How mutations in a nanobody change its predicted fit to a Peptidase A2 domain-containing protein

The target is a Peptidase A2 domain-containing protein from Bacillota, and the binder is a nanobody; residues are numbered sequentially along each chain.

Target sequence: MNIHMEDGLPIVSVSLGYKGRILILNNVLLDTGCSNTIFDTDEVEEVGLIIDRKNGRPTRMYGVGGESELCFEQTIRDLEIDNFLLDSFQLQLGITKETYGFNGILGIDFMIKSGLVIDLKEKTAYRK
Starting nanobody, the first working design: EVQLVESGGGLVQAGGSLRLSCVASGITVEDALMAWYRQPPGNERDWVATIFEGRTLYADSVKGRFTVSRDNAKNTLYLQMNSLEPEDTATYYCWDYDNDIWGQGTLVTVSS

Predicted structure:
Amino acid sequence: MNIHMEDGLPIVSVSLGYKGRILILNNVLLDTGCSNTIFDTDEVEEVGLIIDRKNGRPTRMYGVGGESELCFEQTIRDLEIDNFLLDSFQLQLGITKETYGFNGILGIDFMIKSGLVIDLKEKTAYRK
Amino acid sequence: EVQLVESGGGLVQAGGSLRLSCVASGITVEDALMAWYRQPPGNERDWVATIFEGRTLYADSVKGRFTVSRDNAKNTLYLQMNSLEPEDTATYYCWDYDNDIWGQGTLVTVSS
């Protein structure tokens, strides 16, 4: 993926594959300081990533500066992020667009699972 | 001891409105992450809506029709339900995240 620096922050676009649908999600923050990946619920609705009312749960996610954000945590099966298939992934759904101005945050959980290499000089991220 | 007591359920015609109340004791509703759930007859409990620090989330099926709010002076959580449909028929529960405590529930029946 190509990294675009915006106000000193690394921004990417990712493809989301789910249940036979594909969405290109723009304006995603690449954040090694965030433990969990979160997507904006309104932005990912069209690919079928919706709150699982039965098996998910509301929770709090803490951002920079100690502020907390309401989100919904659920296990998603067979999600593809940038062509990497996640058999089972604990995904957060929230209101990141309203709160932070991003359509999502790729966190450490995805980076570790995918083996992501971030090259800040070349402004690219790729899997080994 | 934490207690949550729901009220305001009843029989209503499709297209009608109801307001549910959840009176809390042992917690401060203003500071709490709280939710409404519902259990339709013969089905599992479903999440409906959540409130925390002025932020709200709603299930897609109730967006635009239901509003969660609170009255901090009365230590009470509300669920305003408008444009009710037969599919909204369920026992409604309030829930407190930090203590994992549920109320006893209040039944809402929506007739067609």
């Amino acid at each position: 993926m190509n990294i675009h620096m915006e106000d000193g922050l690394p921004i990417v676009s990712v493809s989301l594959g789910y249940k036979g649908r594909i969405l290109i999600l723009n304006n995603v923050l690449l954040d090694t300081g965030c433990s969990n990946t979160i997507f904006d619920t309104d932005e990912v609705e069209e690919v079928g990533l919706i709150i699982d009312r039965k098996n998910g749960r509301p929770t709090r996610m803490y951002g920079v500066g100690g502020e907390s954000e309401l989100c919904f945590e659920q296990t998603i099966r067979d999600l593809e992020i940038d062509n990497f298939l996640l058999d089972s992934f604990q995904l957060q759904l929230g209101i990141t667009k309203e709160t932070y101005g991003f359509n999502g945050i790729l966190g450490i959980d995805f980076m570790i699972k995918s083996g992501l290499v971030i090259d800040l000089k070349e402004k690219t991220a790729y899997r080994k | 001891e934490v207690q949550l007591v729901e009220s305001g359920g009843g029989l209503v015609q499709a297209g009608g409105s109801l307001r549910l109340s959840c009176v809390a004791s042992g917690i401060t509703v203003e500071d709490a992450l709280m939710a409404w759930y519902r259990q339709p007859p013969g089905n599992e409990r479903d999440w409906v809506a959540t409130i925390f620090e002025g932020r709200t989330l709603y299930a897609d099926s109730v967006k635009g029709r239901f509003t969660v709010s609170r009255d901090n002076a009365k230590n009470t959580l509300y669920l305003q339900m408008n444009s009710l449909e037969p599919e909204d028929t369920a026992t409604y529960y309030c829930w407190d995240y930090d203590n994992d405590i549920w109320g006893q529930g209040t039944l809402v029946t929506v007739s067609s």

Every structure and every effect on binding described here was computed by a prediction model, and none was measured in a laboratory.

The first variant is L57F + A59D, at the end of CDR2. In the working design, L57 packs against target L70, C71 and I95, while A59 rests on target R53. The variant's predicted affinity for the target decreases. F57 keeps L70 and I95 but loses C71. D59 gains a salt bridge with target R53, yet D46 no longer packs on target K54 and K63 loses its salt bridge with target D42. The new ion pair may simply not repay those losses, and the two mutations cannot be separated. The working design stays as it was.

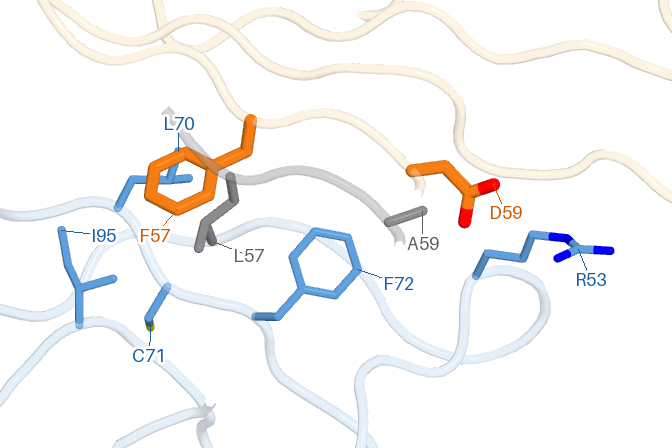
L57F and A59D near target residues R53, L70, C71, F72 and I95, with the old side chains in gray, the new ones in orange and the target's residues in blue. In every panel, a dashed line is a polar contact in that particular model; the description keeps to bonds found in a majority of the models.

Next comes R55S, also in CDR2. R55 forms a salt bridge with target E69 and packs on target L70 and I95. The sequence containing R55S is predicted to bind the target with about the same tightness. S55 touches only L70, so a short polar side chain gives up the ion pair at little predicted cost. That pair is probably not a main source of affinity. R55 remains in the working design.

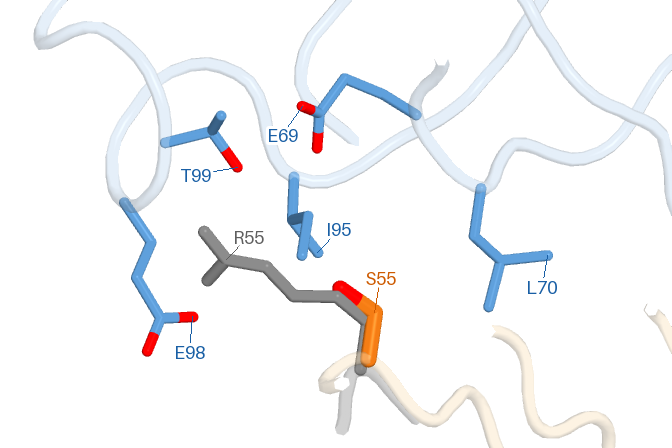
R55S near target residues E69, L70, I95, E98 and T99.

T50S shortens a side chain at the start of CDR2, where T50 packs on target P58 and L70. Next to the working design, the T50S variant is predicted to bind the target better. S50 still meets L70 but no longer P58. Elsewhere, D46 now packs on target R53, and L57 on target I51. A smaller side chain may let its neighbors settle closer to the target. S50 is carried forward.

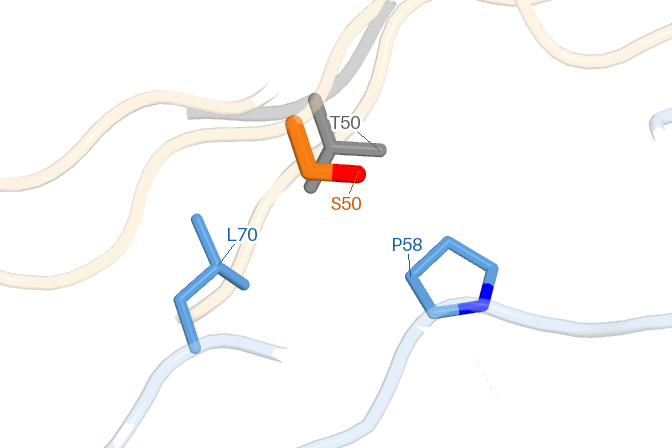
T50S near target residues P58 and L70.

The next variant is A32S + M34L + F52Y + Y97F. A32 and M34, in CDR1, have no steady contact with the target. F52, in CDR2, packs on target R60, S68 and L70. Y97, in CDR3, packs on target T59 and R60 and hydrogen-bonds to T59. Scored against the working design, the verdict is a large predicted loss. The model settles on no reliable placement for this variant, so there are no new contacts to read. Y97F does remove a hydroxyl group from a residue that was hydrogen-bonding, but with four mutations together the cause stays open. None is kept.

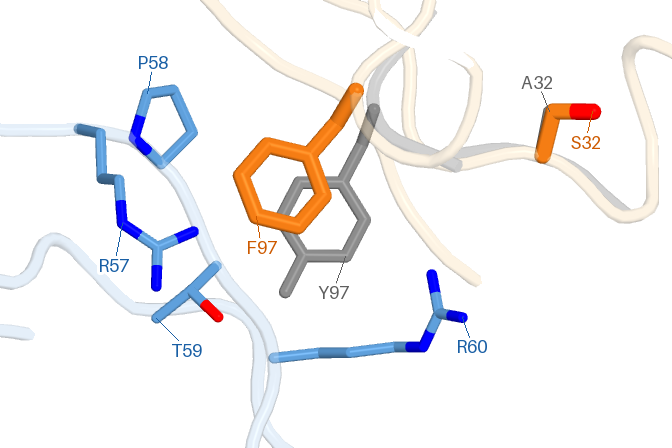
Y97F and A32S near target residues R57, P58, T59 and R60, with the variant laid onto the earlier design's pose.

S50V returns to position 50, where S50 packs on target L70. The S50V variant's predicted affinity for the target decreases sharply. Again the model gives no trustworthy pose. Valine is bulkier than serine and has no hydroxyl, so this spot may have little tolerance for a larger, purely greasy side chain. S50 stays.

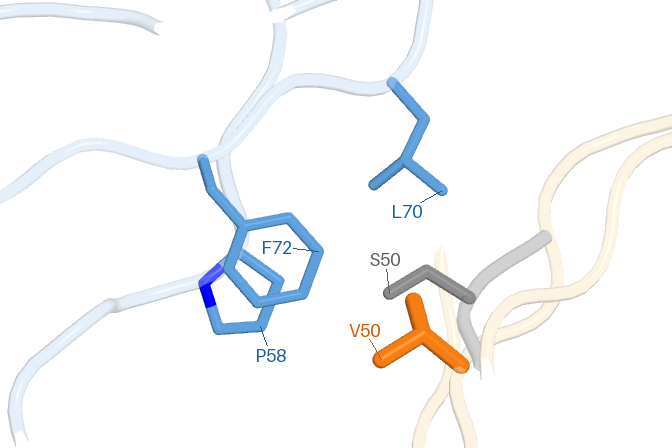
S50V near target residues P58, L70 and F72.

D31E + F52Y + E53K + Y97K changes all three loops. D31, in CDR1, has no steady target contact. F52 packs on target R60, S68 and L70, E53 hydrogen-bonds to target S68, and Y97 packs on target T59 and R60 with a hydrogen bond to T59. The sequence containing these four mutations is predicted to bind the target more tightly. Y52 keeps the packing, extends it to target E69, and hydrogen-bonds to R60 and S68. K97 packs on P58 and T59, E31 only grazes R60, and K53 has little left of its contact with S68. Tyrosine's added hydroxyl is a plausible contributor, though the gain belongs to the set. All four mutations enter the working design.

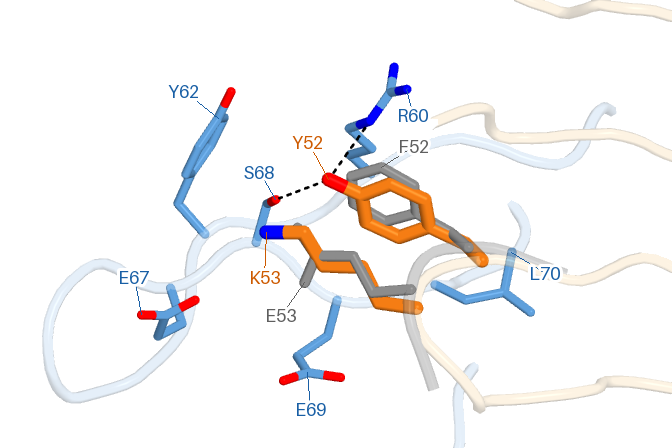
F52Y and E53K near target residues R60, Y62, E67, S68, E69 and L70.

S50I + T56R follows, with both positions in CDR2. S50 now packs on target P58 and L70, and T56 lightly brushes target L70 and I95. Next to the working design, this variant is predicted to bind the target far worse. I50 gains contact with target F72, but R56 has no steady contact, D46 loses its packing on target K54, and W47 loses target I51. The bulk of isoleucine may disturb the neighboring framework residues, although T56R could share the blame. The working design is unchanged.

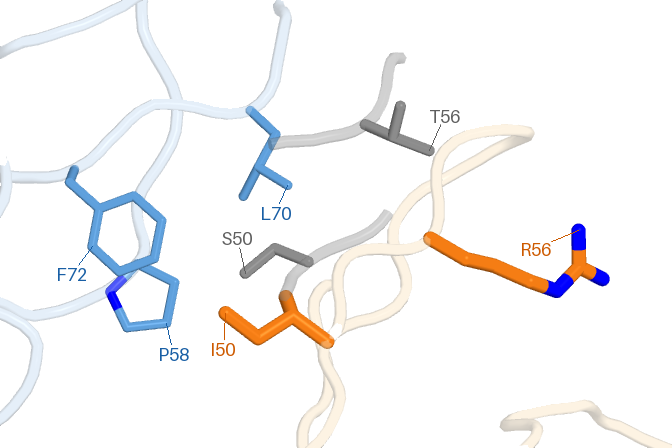
S50I and T56R near target residues P58, L70 and F72.

R55D reverses the charge at position 55. In the current working design, R55 forms salt bridges with target E69 and E98 and packs on L70, I95 and T99. Scored against that design, the verdict is neutral, with predicted binding about the same. D55 sits near the like-charged E69, but it hydrogen-bonds to the backbone of L70 and still packs on L70 and I95. Those contacts may offset the lost attraction. R55 is retained.

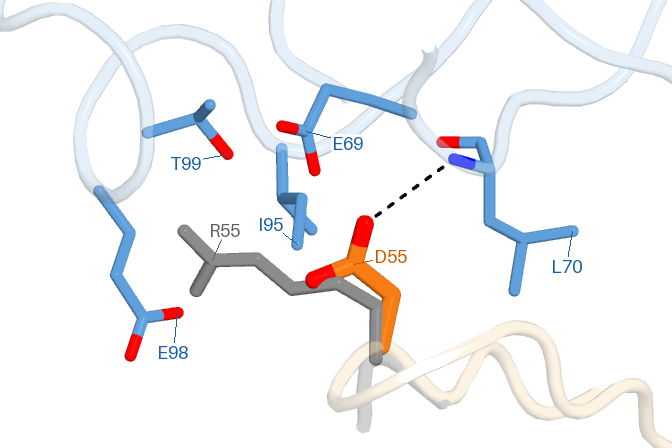
R55D near target residues E69, L70, I95, E98 and T99.

Y52P replaces the tyrosine that hydrogen-bonds to target R60 and S68 and packs on R60, S68, E69 and L70. The Y52P variant's predicted affinity for the target decreases greatly, and the model finds no dependable pose. Proline has neither an aromatic ring nor a hydroxyl, so it probably cannot replace what tyrosine supplies. Y52 stays.

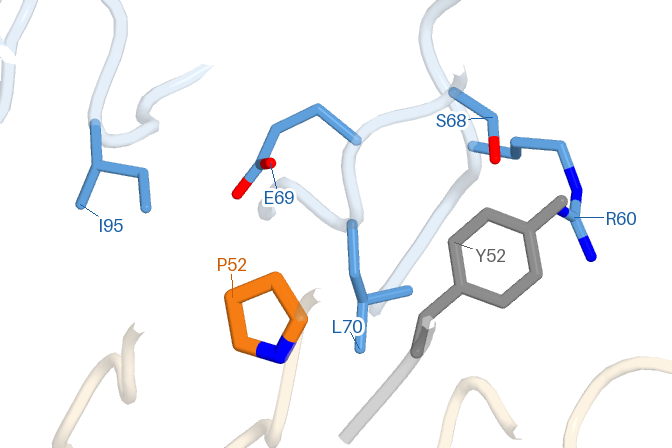
Y52P near target residues R60, S68, E69, L70 and I95.

I51P + D98N pairs a CDR2 mutation with one in CDR3. I51 makes only slight contact with target L70, whereas D98 forms a salt bridge with target R60. The sequence containing both is predicted to bind the target much more loosely, again without a pose that can be trusted. Asparagine is neutral and cannot form that salt bridge, which may matter, but I51P could be equally responsible. Neither mutation is adopted.

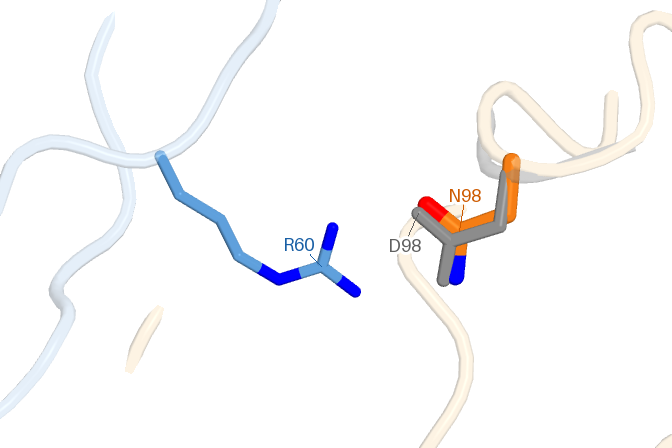
D98N near target residue R60, with the variant laid onto the earlier design's pose.

Y52R + R55T + T56R + D100G alters three CDR2 positions and one in CDR3. Y52 and R55 have the contacts already described, T56 touches target L70 and I95 only lightly, and D100 forms a salt bridge with target R57. Next to the working design, this variant is predicted to bind the target far worse, and its placement is too uncertain to interpret. Y52R puts a positive charge where tyrosine met target R60, and D100G removes a negative one near R57. Either could hurt, but the combination does not say which. The working design stands.

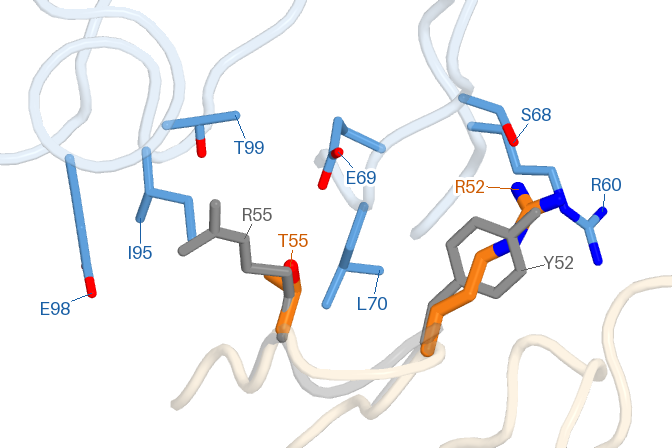
Y52R and R55T near target residues R60, S68, E69, L70, I95, E98 and T99, with the variant laid onto the earlier design's pose.

S50V + R55Y combines two CDR2 positions, with S50 packing on target P58 and L70 and R55 held by target E69 and E98. Scored against the working design, the verdict is a large predicted loss. V50 keeps its contacts and adds target F72, while Y55 packs on L70 and I95 without any salt bridge. W47 loses target P58, and K63 loses its salt bridge with target D42. Since S50V was also harmful alone, extra bulk at position 50 is a likely contributor. Both original residues remain.

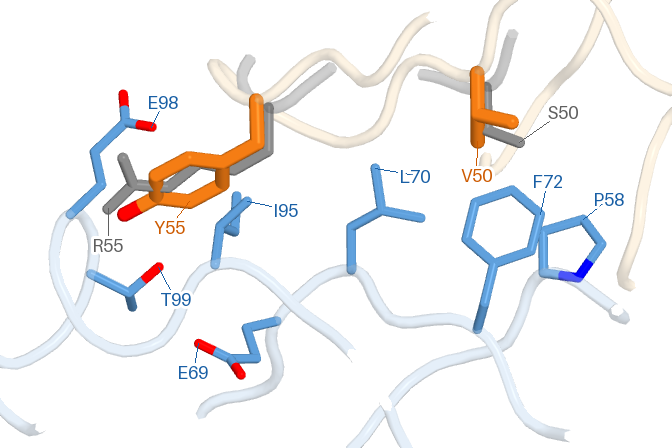
R55Y and S50V near target residues P58, E69, L70, F72, I95, E98 and T99.

Y52V trims the same tyrosine, with its hydrogen bonds to target R60 and S68 and its broad packing, to a small aliphatic side chain. The Y52V variant's predicted affinity for the target decreases. V52 packs only on L70. The backbone of E31 gains a hydrogen bond to target R60, but K63 loses its salt bridge with target D42. Valine lacks both the ring and the hydroxyl, which probably explains much of the drop. Y52 is kept.

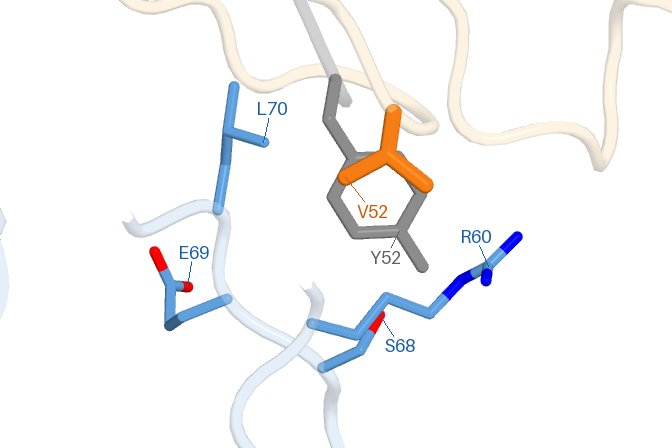
Y52V near target residues R60, S68, E69 and L70.

L33W + S50G + I51M + R55S begins in CDR1, where L33 packs on target P58, T59, R60 and L70. S50 packs on P58 and L70, I51 grazes L70, and R55 holds E69 and E98. The sequence containing these mutations is predicted to bind the target much more loosely. W33 keeps most of the packing and its side chain hydrogen-bonds to the backbone of T59, but G50 hardly reaches L70, S55 keeps only I95, and Y52 loses its hydrogen bond to R60. These contacts do not single out a cause. The working design carries on unchanged.

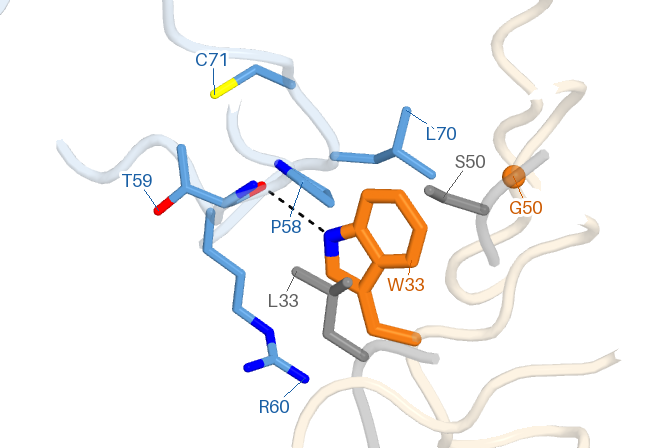
L33W and S50G near target residues P58, T59, R60, L70 and C71.

L33D + A35W also falls in CDR1. L33 has the packing just described, and A35 makes only marginal contact with target P58. Next to the working design, this variant is predicted to bind the target far worse, with no pose firm enough to read. Aspartate is a poor substitute for leucine against greasy L70, and tryptophan is much larger than alanine. Either change may be at fault. L33 and A35 stay.

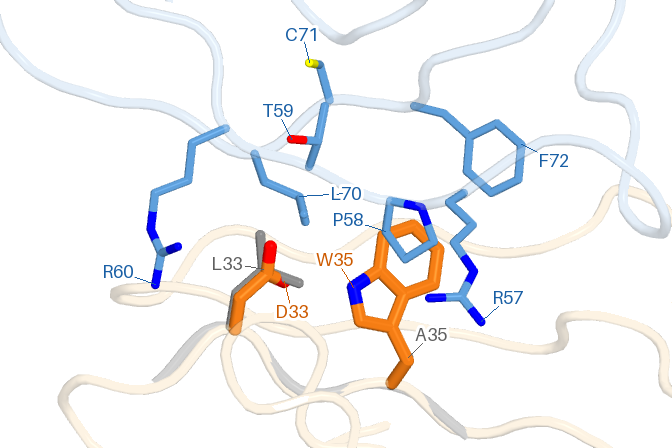
L33D and A35W near target residues R57, P58, T59, R60, L70, C71 and F72, with the variant laid onto the earlier design's pose.

Y52R now appears alone, replacing the tyrosine that contacts target R60, S68, E69 and L70. Scored against the working design, the verdict is a large predicted loss. R52 has no steady contact with the target, S50 loses L70, and A59 loses target R53. A positive side chain is probably unwelcome near target R60, and this single mutation is enough to do the damage. Y52 remains.

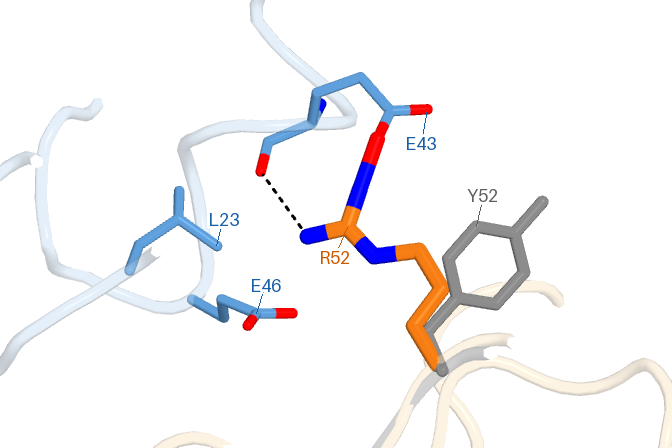
Y52R near target residues L23, E43 and E46, with the old binder laid onto the new pose.

Y52I tests a larger aliphatic side chain in place of the same tyrosine. The Y52I variant's predicted affinity for the target decreases. I52 still packs on R60 and L70 but makes neither hydrogen bond, and K63 loses its salt bridge with target D42. Greasy contact alone seems insufficient here, as it did with valine. The mutation is not adopted.

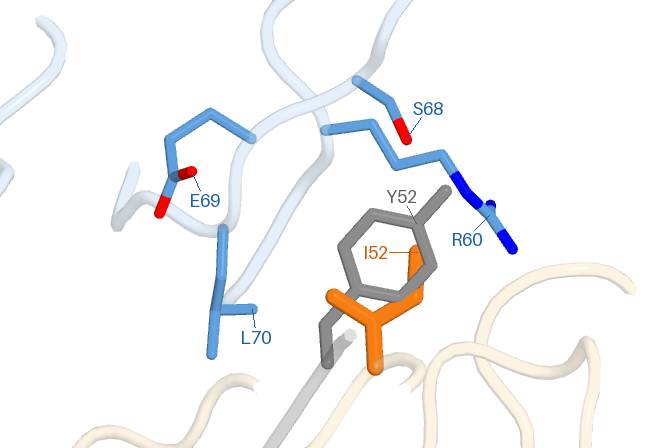
Y52I near target residues R60, S68, E69 and L70.

T28I + L57M joins a CDR1 residue without steady target contact to L57, which packs on target L70 and C71. The sequence containing both is predicted to bind the target more tightly. M57 makes the same contacts as leucine, I28 still touches nothing steadily, and L33 even loses P58. The contacts therefore do not explain the gain. Both mutations are carried forward.

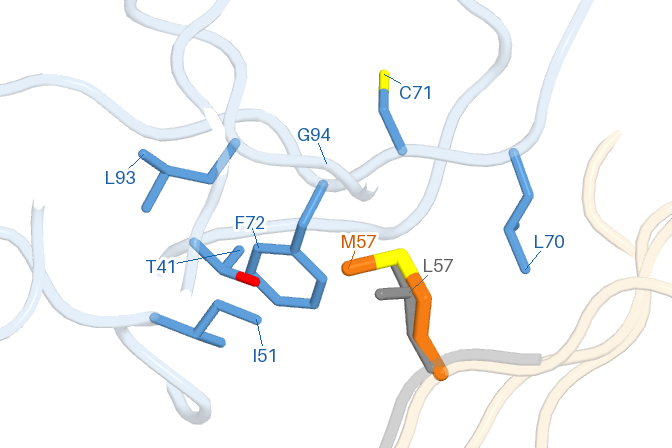
L57M near target residues T41, I51, L70, C71, F72, L93 and G94.

This last working design is the overall best, predicted to bind far better than the starting nanobody. It carries T28I, D31E, T50S, F52Y, E53K, L57M and Y97K.

Final nanobody: EVQLVESGGGLVQAGGSLRLSCVASGIIVEEALMAWYRQPPGNERDWVASIYKGRTMYADSVKGRFTVSRDNAKNTLYLQMNSLEPEDTATYYCWDKDNDIWGQGTLVTVSS

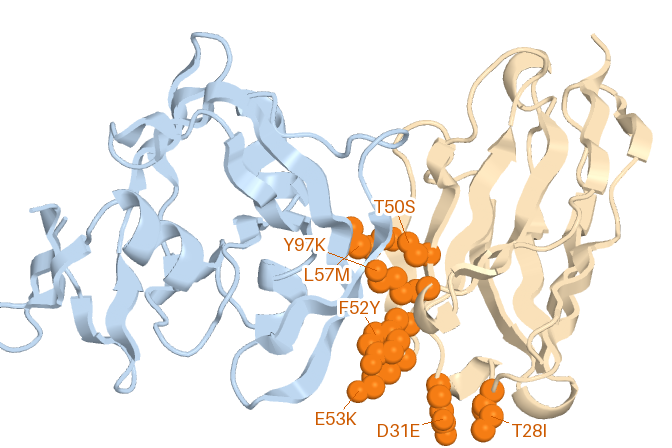
The whole final complex, with the target in pale blue, the binder in pale orange and the side chains that differ from the start as orange spheres.

What this target wants, as far as the predictions show, is a CDR2 that combines greasy packing with well-placed polar groups. Position 52 is the clearest case: tyrosine packs around target L70 and hydrogen-bonds to R60 and S68. Valine and isoleucine are predicted to be worse, and proline and arginine far worse, so avoid losing the ring or adding positive charge there. Tyrosine's advantage over phenylalanine is less certain, because F52Y arrived with other mutations.

Position 50 favors small, polar serine over threonine, and valine is strongly disfavored. Position 57 suits leucine or methionine against L70 and C71; phenylalanine was tried only alongside A59D. Position 55 is forgiving, since arginine, serine and aspartate are predicted to perform about equally when changed alone.

In CDR1, L33 supplies greasy contact with L70, though its replacements were tested only in combinations. In CDR3, D98 and D100 pair with target R60 and R57. Keeping those negative charges is sensible, but their individual value is unproven. K97 came in with a successful group, so its own share is unknown. D46 and W47, framework residues that meet target R53, were never varied, and the predictions give no reason to disturb them.